# A nanobody interface on a bacterial Roadblock/LAMTOR2 domain

A phenylalanine, the only aromatic residue of the site, sat on the helical face of the target, a bacterial Roadblock/LAMTOR2 domain-containing protein. The binder was a nanobody, and both chains are numbered sequentially. All structures and effects on binding described here came from prediction, and none was measured in a laboratory.

Target: MNRLLEKLNEIPGVLGSMVMTDDGIPVASRLSEEIDEECVAAFSSTARLAVNRTAMHCSGEEPEEVILEAEGGNLLLINLDGATLAVMTHAGLELNTGLLEIRSLARRLSGILEIRIS

Starting nanobody: QVQLVESGGGLAQAGGSLRLSCAASGRTSSILAVAWFRQPPGKEREFVAAGERDLSTPYYADSVKGRFTISRDNAKNTVYLQMNSLKPEDTAVYYCAAIAPRSGSITRLRLYWGQGTQVTVSS

The two are predicted to dock like this:
Amino acid sequence: MNRLLEKLNEIPGVLGSMVMTDDGIPVASRLSEEIDEECVAAFSSTARLAVNRTAMHCSGEEPEEVILEAEGGNLLLINLDGATLAVMTHAGLELNTGLLEIRSLARRLSGILEIRIS
Amino acid sequence: QVQLVESGGGLAQAGGSLRLSCAASGRTSSILAVAWFRQPPGKEREFVAAGERDLSTPYYADSVKGRFTISRDNAKNTVYLQMNSLKPEDTAVYYCAAIAPRSGSITRLRLYWGQGTQVTVSS
């Protein structure tokens, strides 16, 4: 798991990454020491809950990806079916080339988590 | 699209209480989640409290848990932070934040910040 997070952080423009439970409990992270893990987990889990509540009323399905845009950067939240991957990126990053690689790594993380829970 | 204005900051003594308000205007019906952050002198902005719009399951930083409470007015355009048992280390600029859809898509969200309100806790 940590090796995959390190690969995520090698993608140009990625500032850090974290896997957490859907309740916001960190499972693994690769964040700089100045980034508060509790803060990322709280903000990510709150945003996911709010979005999922709205989506279930409208479409009946959880979104696979949610992007939170801020002036200083982006927070990408990816559904791992029982967990959430949070990826922090630069605001000026070209996400087109990085998104496919991020999705590929997220798929591998989801596979690891499924083995763990079975 | 969403504007946030904090108020209620000021000077308090250790052990005292303050109540911060965050008034939202603009497209307030689109707000999905709200939060309070703070920036102590010479430090980075840090998380304090958050919750989805109805605040049914709020979340708190360990440093404030049991002392601070996030809540909202029944009018639903104002979010509060009740700060009890204040300590000098609670001295900071407190910021209100909100998450809302940028363009009507619930998977494309924008983070909005207020301008902040100063809280100073003296010993």

At the outset, the nanobody's framework touched that phenylalanine, Phe43. CDR2 reached the target's Arg53, while CDR3 paired backbone to backbone with the target's strand at Ile67 and Glu69. Each variant was built from, and compared with, the best design so far, called the working design.

## The strand edge and adjoining helix

A33Y/L111K gave a large predicted loss. The binder's Leu111 had lain against the target's Phe43 and Ala70, while Ala33 only grazed the helix. Charge or added bulk may have been unwelcome here, but the variant yielded no reliable pose to explain the result.

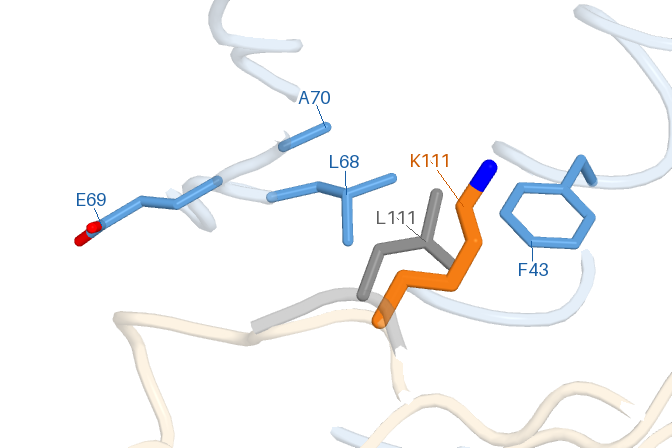
L111K beside target Phe43, Leu68, Glu69 and Ala70, with the old side chain gray, the new one orange and target residues blue. In every panel, a dashed line is a polar contact in that particular model; the text counts only contacts that most of the models share.

S56H/R102Y brought a predicted gain and became the working design. His56 rested against the target's Arg53, which serine had hardly reached. Tyr102 replaced a salt bridge to the target's Glu69 with a hydrogen bond and stayed in close contact. Either ring may have helped.

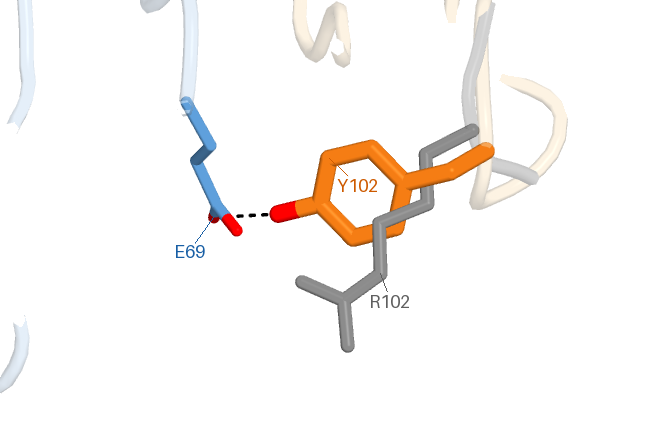
R102Y beside target Glu69.

A large predicted gain followed from A50I/I106Y/R110K, which was also carried forward. Ile50 covered the target's Ala42, Phe43 and Thr46, where alanine had merely brushed Thr46. Tyr106 retained isoleucine's contacts with target Val51, Thr54 and Ala55, and Lys110 gave up a salt bridge to Glu69. Burial of the largely nonpolar helical surface was a plausible, though not isolated, cause.

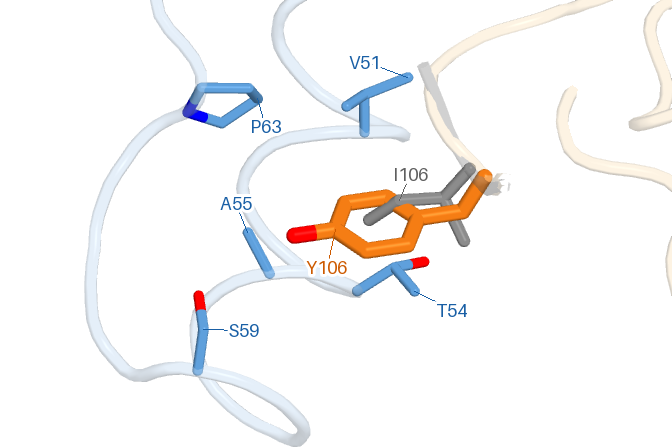
I106Y with target Val51, Thr54, Ala55, Ser59 and Pro63.

## The CDR3 surface and the target's arginine

I99Q/R108Q was expected to hurt greatly. Gln99 still met the target's Leu68 but lost Phe43, and Gln108 lost the salt bridge to Glu69 and most of its contact with Ile67. The amides probably replaced neither a hydrophobic surface nor a positive charge adequately.

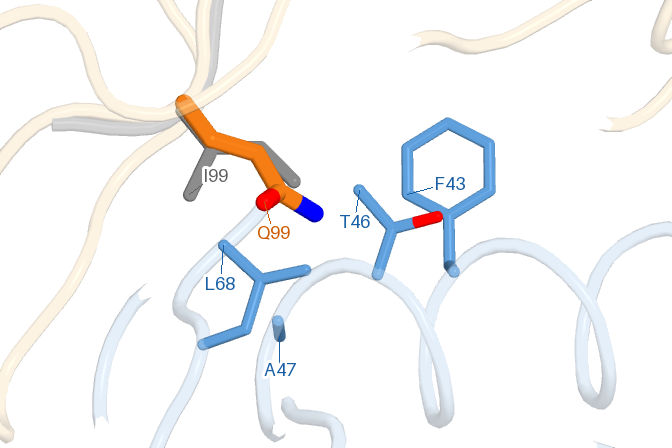
I99Q among target Phe43, Thr46, Ala47 and Leu68.

For D54N/Y106W/L111I, the outcome was a predicted loss. Neutral Asn54 could not maintain the salt bridge to the target's Arg53. Trp106, though larger than tyrosine, held only Thr54 of the target's helix, and Ile111 touched Leu68 but lost the backbone hydrogen bond to Glu69. Any of these could have been costly.

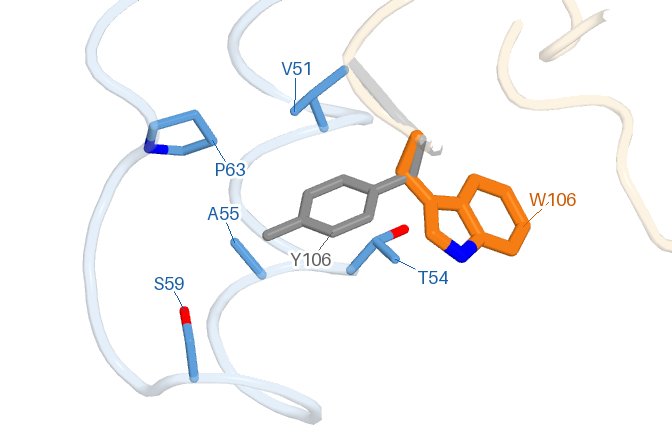
Y106W near target Val51, Thr54 and Ala55.

E52D/S103P was expected to help, and it became the working design. The shorter Asp52 left the target's Leu49 but kept the salt bridge to Arg53, with which the binder's His56 now formed a hydrogen bond. Position 103 had no lasting target contact before or after. Better geometry around the arginine, or a stiffer CDR3, might have accounted for the gain.

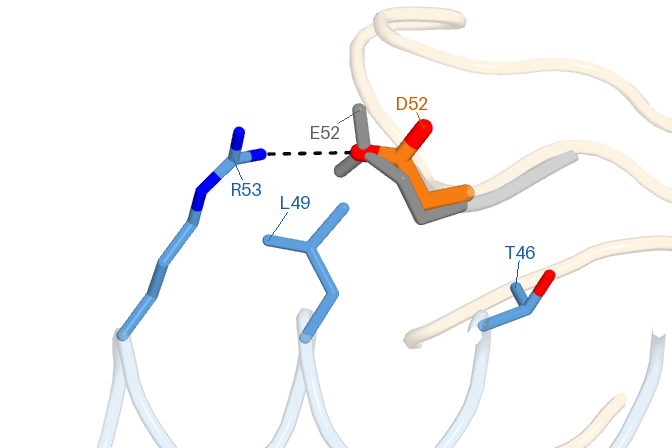
E52D with target Thr46, Leu49 and Arg53.

D54G/I99L/L109V produced a large predicted loss. Gly54 abandoned the target's Arg53. Val109 preserved the backbone pairing but no longer reached target Val51, Val66 or Leu68, whereas Leu99 kept isoleucine's contacts and added Ala47. The missing charge and shortened side chain were thus the likelier causes.

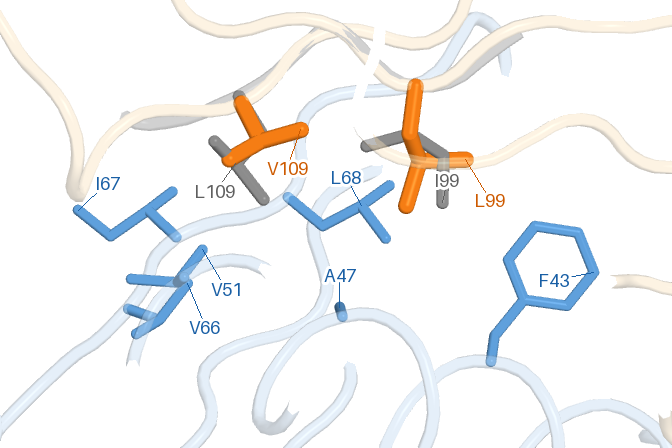
L109V/I99L among target Phe43, Ala47, Val51, Val66 and Leu68.

## The helix opposite CDR2

Restoring starting residues with I50A/H56S/K110R was expected to hurt severely. The binder's Ala50 lost the patch around the target's Phe43, and Ser56 lost the hydrogen bond to Arg53. Arg110, like lysine, only skimmed the target's strand.

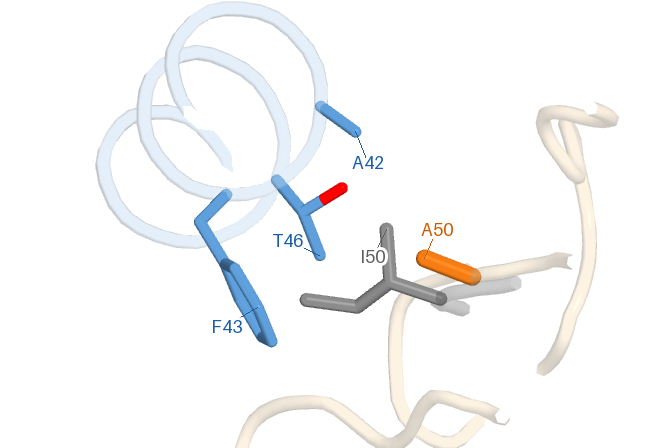
I50A opposite target Ala42, Phe43 and Thr46.

I50A/K110R, which left His56 in place, likewise gave a large predicted loss. The binder's Ala50 reached only Thr46 of the target, and its Phe47 slipped off the target's Phe43. The histidine swap was therefore unnecessary for a large loss. Because contacts at position 110 were unchanged, the evidence pointed toward Ile50 without isolating it.

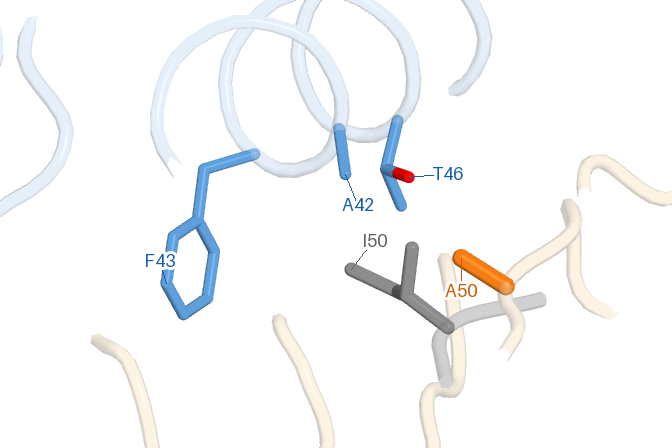
I50A with target Ala42, Phe43 and Thr46.

## The rim of the interface

L32F/Y102L left predicted binding essentially unchanged, and the working design was retained. Phe32 extended leucine's contact with the target's Ala50 to Val51, while Leu102 lost the hydrogen bond to Glu69. Either both positions were tolerant or the effects cancelled.

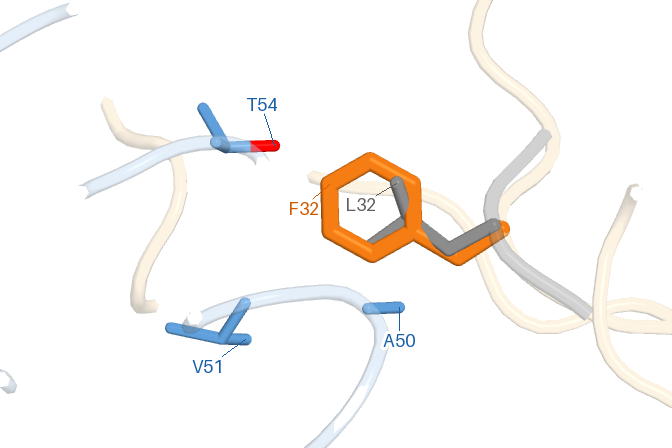
L32F near target Ala50, Val51 and Thr54.

A predicted loss came with Y106S/T107I. Ser106 withdrew from the target's Thr54 and Ala55 and scarcely met Val51, presumably being too small to cover them. Ile107 kept the backbone hydrogen bond to target Ile67 and the contact with Pro63, but lost Val66.

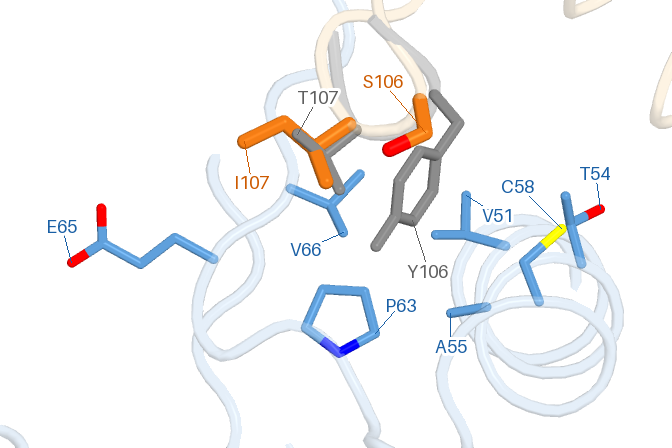
T107I/Y106S with target Val51, Thr54, Ala55, Pro63 and Val66.

Y59Q/Y106F was expected neither to help nor to hurt appreciably, and was not kept. Gln59 traded a hydrogen bond with the target's Asp23 backbone for bonds to Ser45 and Thr46. Phe106 reproduced tyrosine's contacts, suggesting that the hydroxyl was dispensable.

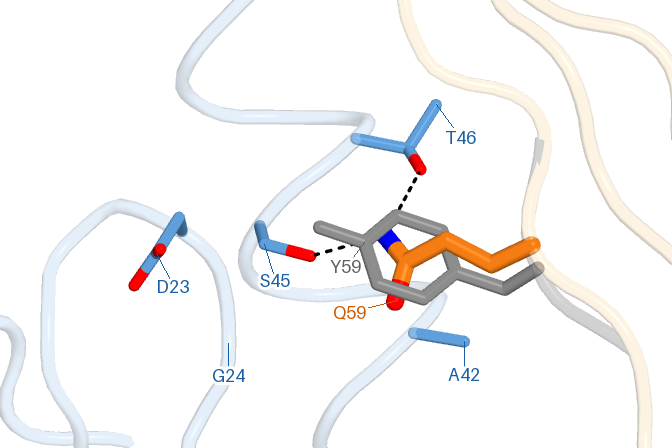
Y59Q near target Asp23, Ala42, Ser45 and Thr46.

## The charged and nonpolar patches of the helix

D52I/D54N led to a large predicted loss. The salt bridges to the target's Arg53 disappeared, along with the hydrogen bond from the binder's His56. In an altered pose, Ile52 lay against target Ala42, Phe43 and Thr46. That new hydrophobic contact apparently could not compensate for leaving the arginine without acidic partners.

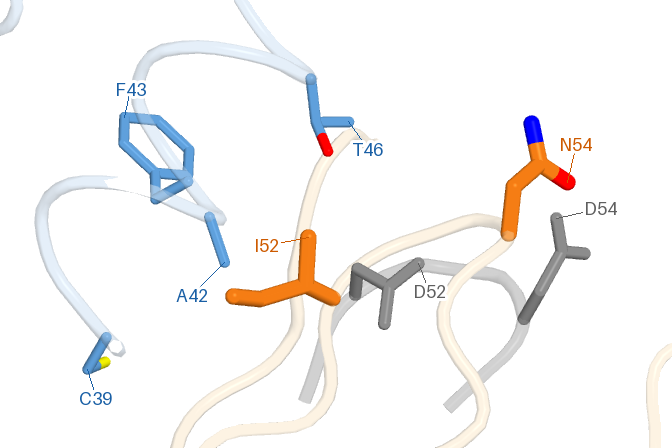
D52I/D54N with target Cys39, Ala42, Phe43 and Thr46, the old binder laid onto the new pose.

D54S/Y102R/Y106V was expected to hurt. Ser54 lost the salt bridge to the target's Arg53, His56 lost its hydrogen bond there, and the smaller Val106 no longer reached Val51. Arg102 regained a salt bridge to the target's Glu69, which seemingly did not offset these changes.

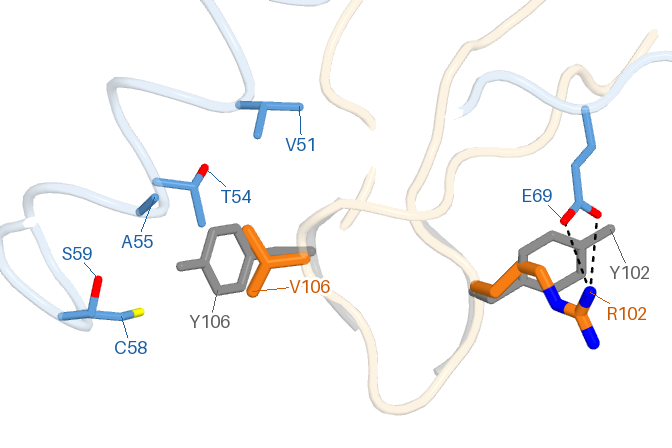
Y106V/Y102R with target Val51, Thr54, Ala55 and Glu69.

With A33Y/I50Q, the predicted loss was large. Tyr33 reached the target's Phe43 and Thr46, while Gln50 kept Ala42 and Phe43 but lost Thr46. The binder's Ala35 and Phe47 both parted from Phe43. Crowding by tyrosine, or a polar amide in a nonpolar cluster, may have disturbed the fit.

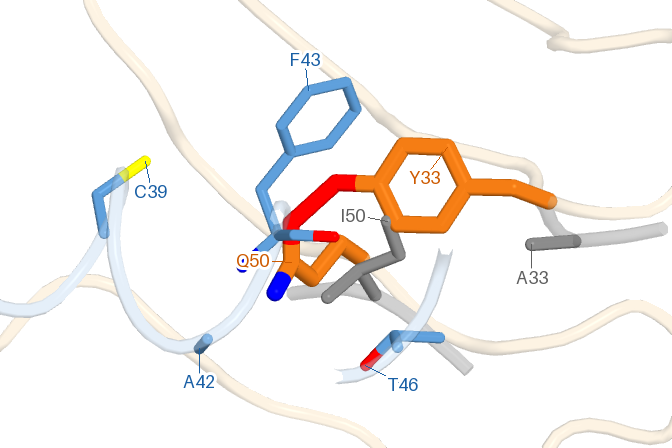
I50Q/A33Y with target Cys39, Ala42, Phe43 and Thr46.

## What the target wants from a binder

The best design overall carried A50I/E52D/S56H/R102Y/S103P/I106Y/R110K. It had a confidently modelled interface and a large predicted gain over the start.

Its sequence: QVQLVESGGGLAQAGGSLRLSCAASGRTSSILAVAWFRQPPGKEREFVAIGDRDLHTPYYADSVKGRFTISRDNAKNTVYLQMNSLKPEDTAVYYCAAIAPYPGSYTRLKLYWGQGTQVTVSS

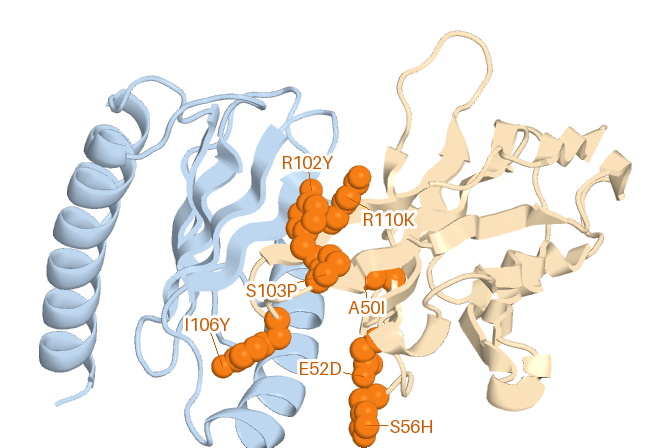
The whole final complex, target pale blue and binder pale orange, with side chains that differ from the start as orange spheres.

Although no swap was tested alone, the predictions favored hydrophobic cover for the target's Phe43, supplied by the binder's Phe37, Phe47, Ile50 and Ile99. At the target's Arg53, they favored aspartates at binder positions 52 and 54, supported by His56.

Along the target's strand, they favored CDR3 backbone pairing with Ile67 and Glu69, leucines at 109 and 111, and Arg108 opposite Glu69. Tyrosine or phenylalanine at binder position 106 suited the target's Val51, Thr54 and Ala55, while positions 32, 59 and 102 appeared more permissive.

The features to avoid were those that accompanied predicted losses: neutral residues at binder position 54, alanine or glutamine at 50, polar side chains at 99 or 111, tyrosine at 33, valine at 109, and either small residues or tryptophan at 106.